# Fitting a helical minibinder to NusB

The surface this binder covers is mostly helical, with aliphatic and aromatic side chains lying beside glutamines and charged residues. It belongs to the transcription antitermination protein NusB from Commensalibacter. All structures here are predicted, and every effect on binding is computed from them rather than measured.

Target sequence: MNTNTQITQRPRTLTRIAIVQALFQWEQGTEKAANLIIEQFLLHRIDPQCNEEIYNDGKAYIPNVNLFKNIIQQFVHQHSEIDVILIKTLPKDWPLHRLDPVVRAILRAAITELLNDAKDPPTKVVINEYIDVTHAFCEGDESSLINGILDNISRQLRPENASSADQT

Starting minibinder, 77 residues: MEEKKKFFKGQIKFAIAVWQSGSKKMAFDTIKYYTEKDPEVMKEALEEALKEVKKGDKEKIFILKEFIKFYKKLLKQ

In silico complex, binder last:
Amino acid sequence: MNTNTQITQRPRTLTRIAIVQALFQWEQGTEKAANLIIEQFLLHRIDPQCNEEIYNDGKAYIPNVNLFKNIIQQFVHQHSEIDVILIKTLPKDWPLHRLDPVVRAILRAAITELLNDAKDPPTKVVINEYIDVTHAFCEGDESSLINGILDNISRQLRPENASSADQT
Amino acid sequence: MEEKKKFFKGQIKFAIAVWQSGSKKMAFDTIKYYTEKDPEVMKEALEEALKEVKKGDKEKIFILKEFIKFYKKLLKQ
């Protein structure tokens, strides 16, 4: 019996999918300004003013706009630093430019969020959210790779949390 | 244009993920946006995405077929 008739992903995961989509667009598209990418998403992709035929029950799920804006702005501002963190952590035979562009966007979004204060949301929550995002795109071993990379990076960025990862 | 098609295929992947995460609206808005940018590249990207999806993944196949129906609707307007 399949119990997956309900939506299995949380609204917070929806917000993070949109963040990853925006970072993918930043890299692969022509527009690099954070404010313009954010404006495009708010106007064209997240706008609740859509054909009612497309809506579920006449309401749109609206991503957390503040989280979305903050992460995009932060990443565009700090993208060089974030990529340095990635390069130092990636396996030697997996250079940054060889990653699938979606996987690279997931890692960039997650690291950007992990650069923020560890207390809300906690490190484990952030990592689990981006693993959930990974499952939306990847069915192979990418989730294990991303989990290992993010766990390693979180120990570098949030060292007081590294030993607490074993306590649950 | 092979780069543009790869980019559009990435956007189709995001639209599928957004649909599966509970927002058909965001999914169709993504399809609409890129269809309007370049309908010929979007046609090729949708066709390739459907060919490349795992044959047993009924939900993704259904979603892609809905995107193709929507794409055709947009072109008739």
């Amino acid at each position: 019996m399949n119990t997956n008739t309900q939506i299995t992903q949380r609204p917070r995961t929806l917000t993070r999918i949109a963040i990853v989509q925006a970072l993918f667009q930043w890299e692969q598209g022509t527009e690099k300004a954070a404010n313009l990418i954010i404006e495009q998403f708010l106007l064209h992709r997240i706008d609740p003013q859509c054909n009612e035929e497309i809506y579920n029950d006449g309401k749109a799920y609206i991503p957390n706009v503040n989280l979305f804006k903050n992460i995009i702005q932060q990443f565009v501002h700090q993208h060089s630093e974030i990529d340095v963190i990635l390069i130092k952590t990636l396996p030697k035979d997996w250079p940054l430019h060889r990653l699938d562009p979606v996987v690279r966007a997931i890692l960039r979004a997650a690291i950007t969020e992990l650069l923020n204060d560890a207390k809300d949301p906690p490190t484990k929550v952030v990592i689990n959210e981006y693993i959930d995002v990974t499952h939306a795109f990847c069915e192979g071993d990418e989730s294990s790779l991303i989990n290992g990379i993010l766990d390693n990076i979180s120990r570098q960025l949030r060292p007081e949390n590294a030993s607490s990862a074993d306590q649950t | 244009m092979e780069e543009k098609k790869k980019f559009f295929k990435g956007q189709i992947k995001f639209a599928i993920a957004v649909w599966q995460s509970g927002s058909k609206k965001m999914a169709f808005d993504t399809i609409k946006y890129y269809t309007e940018k370049d309908p010929e590249v979007m046609k090729e990207a949708l066709e390739e995405a459907l060919k490349e999806v795992k044959k047993g993944d009924k939900e993704k196949i259904f979603i892609l077929k809905e995107f193709i129906k929507f794409y055709k609707k947009l072109l008739k307007q």

The binder meets the target mainly through its first two helices. Each round mutates the baseline, meaning the best design so far, and compares the variant with it.

## The helix 1 face and its surroundings

Round 1 makes the mutation F14D in helix 1, where the binder's Phe14 rests against Val20, Gln21, Phe24, Val102 and Phe137 of the target. The binder is now predicted to bind far less readily, and the mutation is dropped. No reliable bound arrangement emerges. Aspartate probably leaves this largely hydrophobic site underfilled and puts a charge where water is scarce.

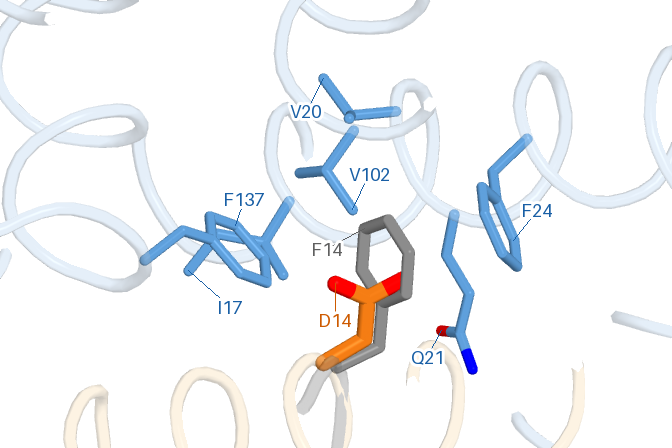
F14D is overlaid on the earlier pose near target Val20, Phe24, Val102 and Phe137, with the old side chain gray, the new one orange and target residues blue. The close-ups each come from a single predicted structure, whose polar contacts are dashed; the description keeps to bonds found in a majority of the models.

Round 2 tries G22Y/F28W. The binder's Gly22, in a loop, only grazes target Ile7, and its Phe28, in helix 2, has no consistent target partner. The change seems to hurt predicted binding badly and is discarded. The variant cannot be placed with confidence. Tyrosine may crowd the interface or strain a turn suited to glycine, or tryptophan may disturb the binder's own packing.

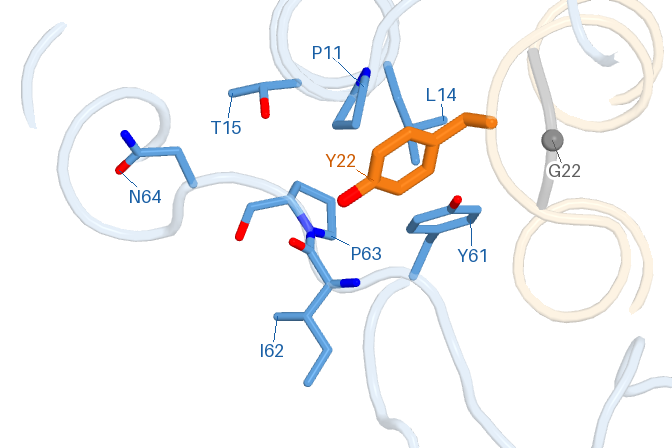
G22Y is overlaid on the earlier pose near target Pro11, Leu14, Tyr61 and Pro63.

Round 3 evaluates F14W, replacing the binder's ring amid target Val20, Gln21, Phe24, Val102 and Phe137. This variant is expected to bind far more weakly than the baseline, so Phe14 stays. There is no dependable model of the complex. Since tryptophan is also aromatic and hydrophobic, the result suggests that the site selects for size and shape too.

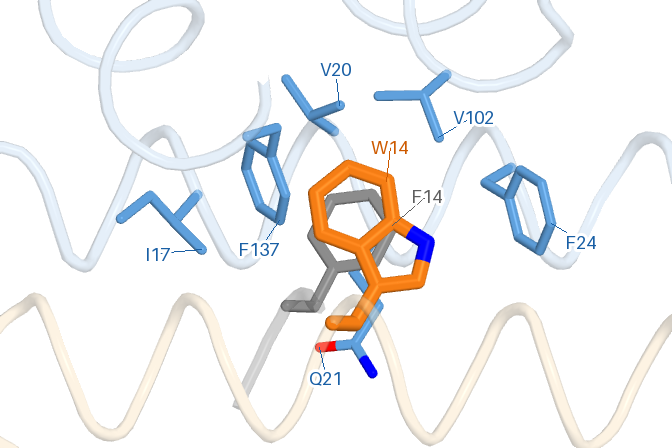
F14W is shown with target Val20, Gln21, Phe24, Val102 and Phe137.

Round 4 makes A17F/Y33D. The binder's Ala17, in helix 1, touches target Ile17 and Phe137, while its Tyr33, in helix 2, leans on target His44. Once the pair is introduced, the modelled interaction weakens sharply, and neither mutation is kept. The binder's position becomes uncertain. A phenyl ring may not fit where a methyl group sits, and aspartate cannot reproduce tyrosine's broad contact, so either could be responsible.

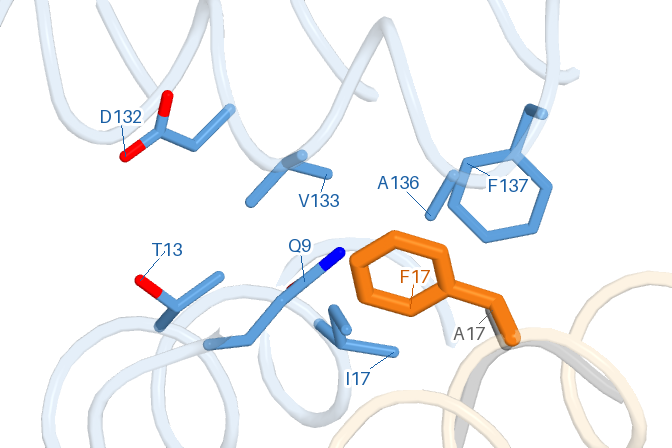
A17F is overlaid on the earlier pose near target Thr13, Ile17, Ala136 and Phe137.

Round 5 introduces Q11K/M26E. The binder's Gln11, in helix 1, hydrogen-bonds to target Gln21 and touches Phe24. Its Met26, in helix 2, lies against target Leu14 and Ile46. Judged against the baseline, the variant's predicted hold is much looser, and it is set aside. No convincing complex forms in the model. Both mutations put charge at neutral contacts, plausibly upsetting a hydrogen bond, hydrophobic packing or both.

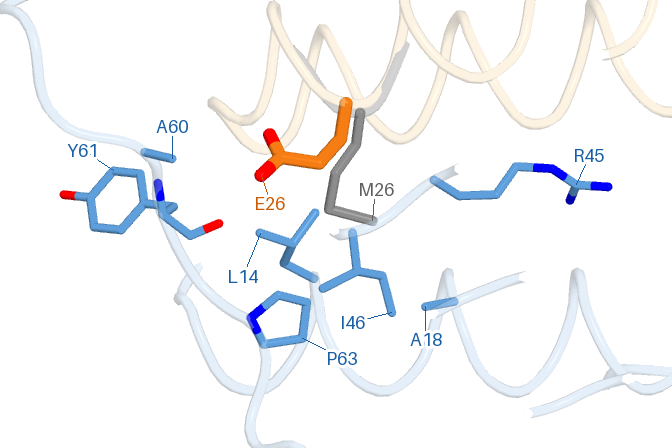
M26E is overlaid on the earlier pose near target Leu14, Arg45, Ile46 and Pro63.

## The loops and the rim

Round 6 tests K24A/K54N. The binder's Lys24, at the start of helix 2, brushes target Asn56, and its loop residue Lys54 forms a salt bridge with target Glu139. The complex is predicted to be about as tight as the baseline, which stays in place. Ala24 has no lasting contact, and Asn54 only skims target Glu139. The salt bridge appears to contribute little, perhaps because water competes for both charges.

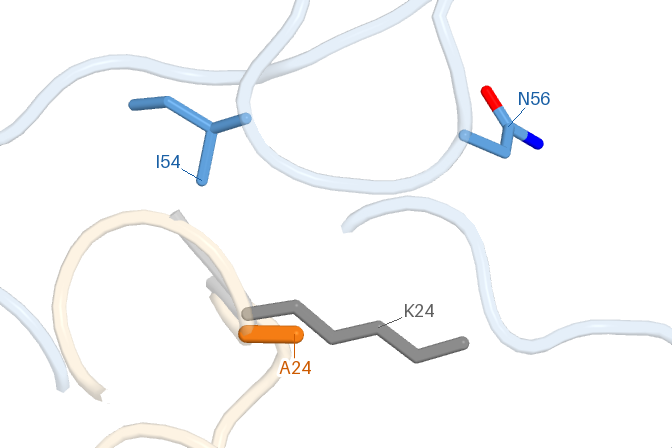
K24A is shown with target Ile54 and Asn56.

Round 7 makes S23N/F62K. The binder's Ser23, in the loop after helix 1, touches target Leu14, while its Phe62, in helix 4, has no regular target contact. The binder is now predicted to bind far more readily, and this variant becomes the baseline.

Asn23 still touches target Leu14 and adds a hydrogen bond to the backbone of target Tyr61. Lys62 finds no stable partner, and the binder's Lys60 loses its salt bridge to target Glu139. Asparagine's longer reach may anchor the loop, although an indirect effect of F62K cannot be excluded.

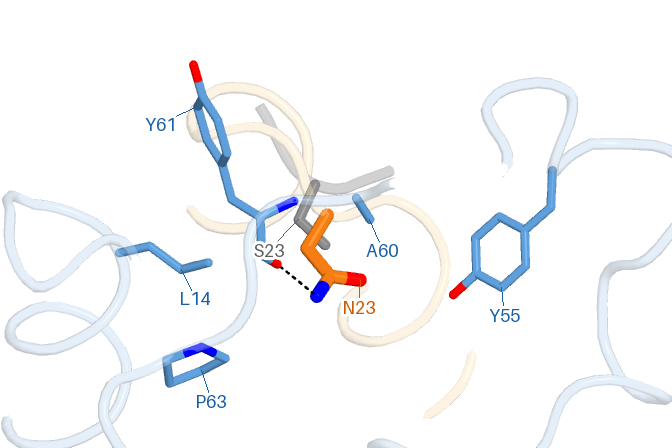
S23N is shown with target Leu14, Tyr55, Tyr61 and Pro63.

Round 8 tries K24T/K32V in helix 2. In this baseline the binder's Lys24 rests on target Tyr55, whereas its Lys32 makes no persistent contact. The change seems to hurt modelled binding greatly and is rejected. Neither new residue holds on to the target, and the binder's Val18 and Met26 lose target Leu14 and Pro63, respectively.

Lys24 may matter more than in round 6 now that it meets target Tyr55. Alternatively, threonine and valine, which branch close to the backbone, may unsettle the helix in a way alanine does not.

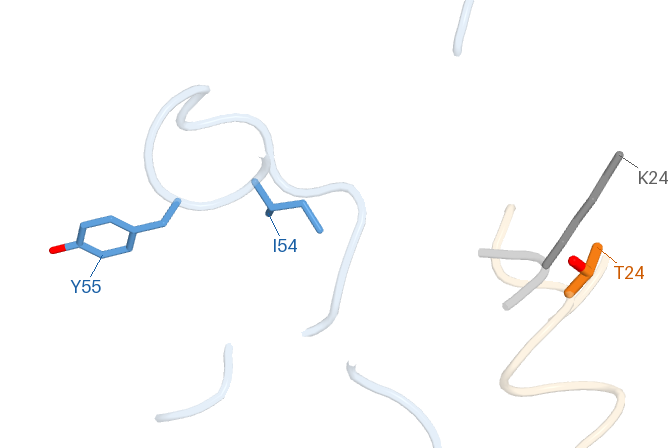
K24T is shown with target Ile54 and Tyr55.

## The aromatic contacts

Round 9 evaluates F7Y in helix 1, where the binder's Phe7 lies across target Phe24, Gln25, Gln28 and Gly29. This variant is computed to bind more strongly than the baseline, and Tyr7 is carried forward. It touches the same residues, so the contacts do not explain the gain. A ring bearing a hydroxyl may simply suit this partly polar patch.

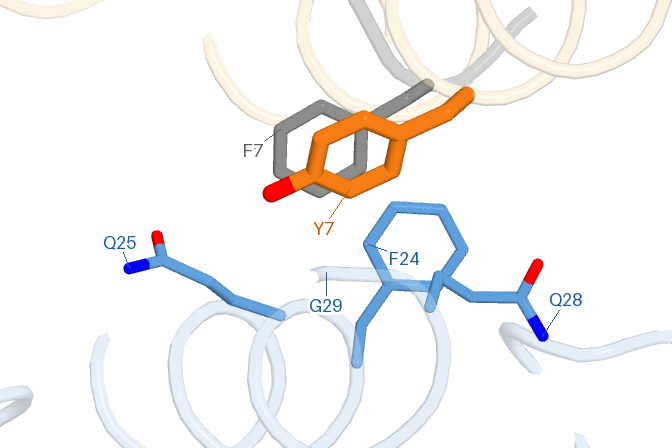
F7Y is shown with target Phe24, Gln25, Gln28 and Gly29.

Round 10 makes F14H, with the binder's Phe14 still seated among target Val20, Gln21, Phe24, Val102 and Phe137. Once histidine is introduced, the predicted interaction weakens greatly, and the baseline stands. The variant has no well-defined placement. Histidine is smaller and more polar than phenylalanine, and together with aspartate and tryptophan it points to a site that prefers a nonpolar ring of just the original size.

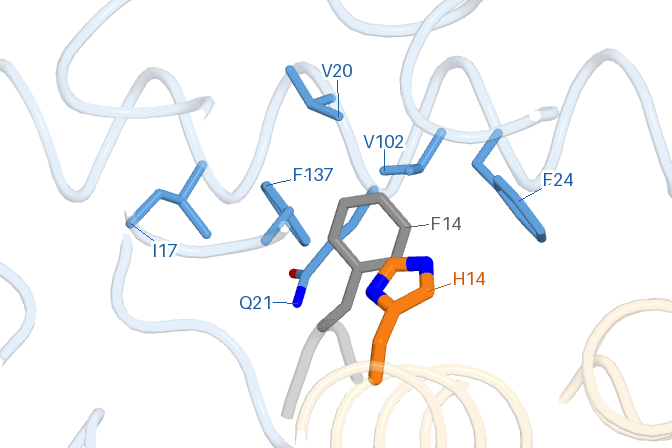
F14H is shown with target Val20, Gln21, Phe24, Val102 and Phe137.

Round 11 tests Y34L in helix 2. The binder's Tyr34 hydrogen-bonds to target Gln25 and Arg45 and also lies against that arginine. Compared with the baseline, the variant's modelled grip is far looser, so Tyr34 remains. Leu34 makes no sustained contact, although the binder's Met26 now touches target Arg45. Leucine lacks the hydroxyl, reach and flat face of tyrosine, which probably accounts for the loss.

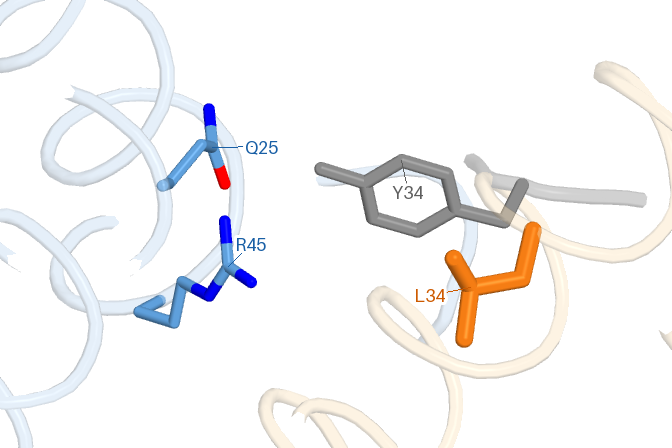
Y34L is shown with target Gln25 and Arg45.

## Around the target's Leu14, Gln21 and Arg45

Round 12 makes M26E alone. The binder's Met26 currently sits against target Leu14, Ile46 and Pro63. The resulting complex is predicted to be much less tight than the baseline, and the mutation is dropped.

Glu26 finds no steady partner and the binder shifts, with its Ala17 leaving target Ile17 and its Val18 and Asn23 leaving target Leu14. A carboxylate seems poorly suited to this nonpolar patch. That could also explain round 5, leaving the effect of Q11K unknown.

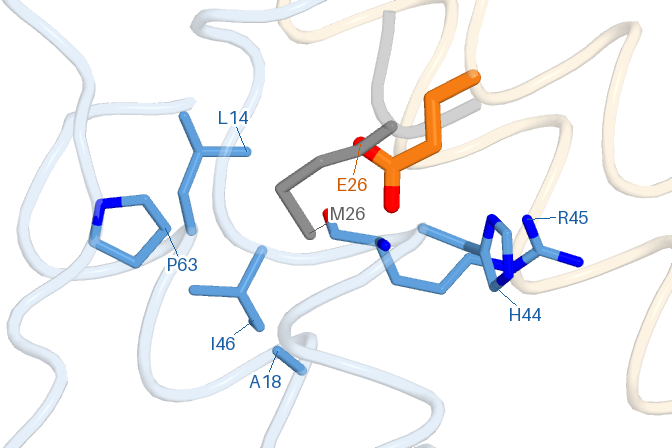
M26E is shown with target Leu14, Arg45, Ile46 and Pro63.

Round 13 introduces V18I/T30D. The binder's Val18, in helix 1, touches target Leu14, and its Thr30, in helix 2, hydrogen-bonds to target Gln21. The binder is now expected to bind more readily, and both mutations join the baseline.

Ile18 stays on target Leu14. Asp30 keeps the hydrogen bond and also settles against target Arg45, forming a salt bridge. Unlike Glu26, this carboxylate gains a complementary partner. That is a plausible source of the improvement, though the larger isoleucine may contribute.

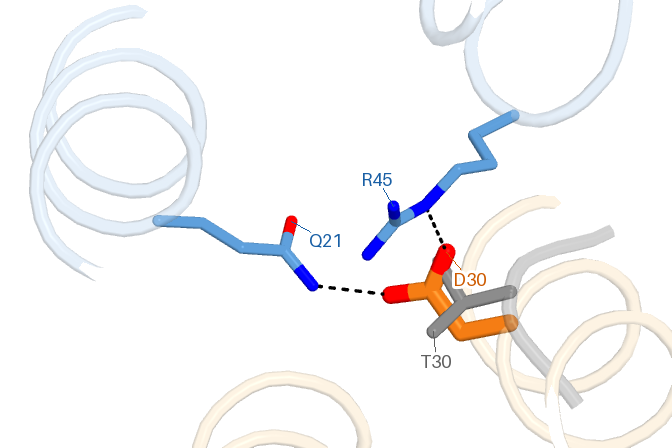
T30D is shown with target Gln21 and Arg45.

Round 14 tries Y7Q/Q11V in helix 1. The binder's Tyr7 covers target Phe24, Gln25, Gln28 and Gly29, while its Gln11 touches target Phe24 and now hydrogen-bonds to both Gln21 and Arg45. The change seems to hurt predicted binding severely and is not kept.

Gln7 retains only target Gln28, and Val11, whose side chain cannot hydrogen-bond, scarcely reaches target Phe24. The binder's Ile18 moves from target Leu14 to Ile17, its Met26 trades target Ile46 and Pro63 for Arg45, and its Lys13 gains a salt bridge to target Asp100. These contacts apparently cannot offset the loss of the ring, the hydrogen bonds or both.

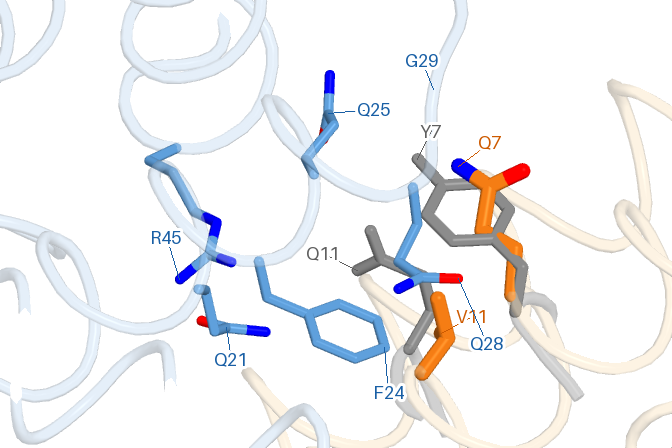
Y7Q/Q11V is shown with target Gln21, Phe24, Gln28 and Arg45.

Round 15 evaluates K24N/Y33H in helix 2. The binder's Lys24 now only brushes target Tyr55, and its Tyr33 rests on target Gln40 and His44. This variant is predicted to bind more weakly than the baseline, which is retained. Asn24 has no regular contact, His33 just grazes target Gln40, and the binder's Met26 loses target Pro63. As with aspartate in round 4, a smaller residue at position 33 may cover too little surface, but neither round isolates that effect.

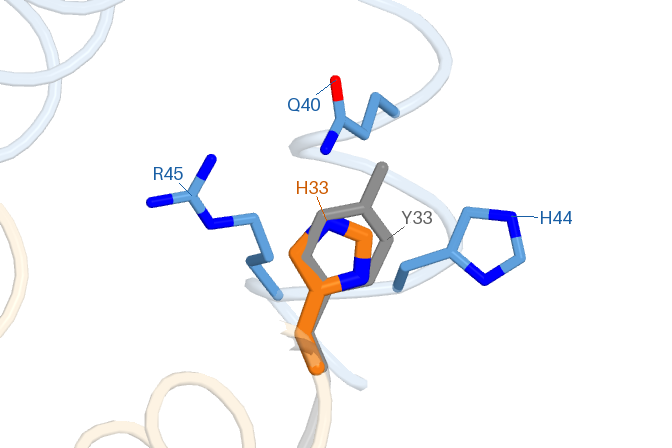
Y33H is shown with target Gln40, His44 and Arg45.

## The interface as a whole

The best design overall carries F7Y/V18I/S23N/T30D/F62K. Its interface is confidently modelled, and it is predicted to bind far better than the starting design.

Final sequence: MEEKKKYFKGQIKFAIAIWQSGNKKMAFDDIKYYTEKDPEVMKEALEEALKEVKKGDKEKIKILKEFIKFYKKLLKQ

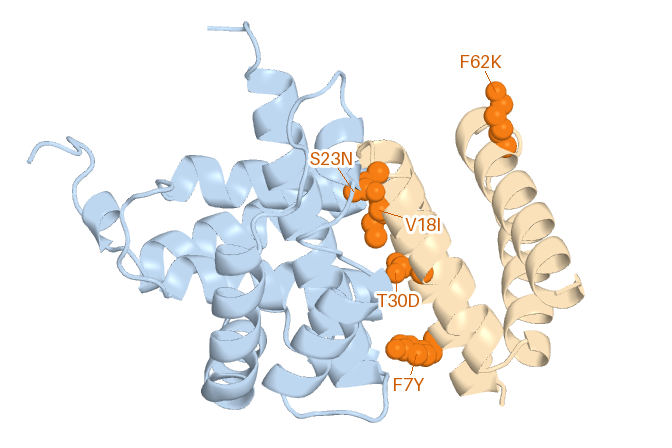
The final complex shows the target in pale blue and the binder in pale orange, with side chains that differ from the start as orange spheres.

On the binder's helix 1, the predictions favor phenylalanine at position 14, facing the hydrophobic site around target Phe24, Val102 and Phe137, and tyrosine over phenylalanine at position 7. Paired mutations suggest, less firmly, a hydrogen-bonding glutamine at 11, a small residue at 17 and an aliphatic one at 18.

On helix 2, they favor nonpolar methionine at 26 and tyrosine at 34, with support from pairs for aspartate at 30 and tyrosine at 33. The binder's Gln11, Asp30 and Tyr34 together form a polar network with target Gln21, Gln25 and Arg45. Its Asn23 and Lys62 arrive with the largest predicted gain, but neither is among the final design's main contacts, so their roles remain uncertain.

The predictions disfavor a charged, polar or oversized residue at binder position 14, a negative charge at 26 and leucine at 34. They also advise caution with added bulk at 17, 22 or 28 and with β-branched residues at 24 or 32. Salt bridges to target Glu139 appear dispensable, and charge looks best placed where it joins existing hydrogen bonds, as it does beside target Arg45.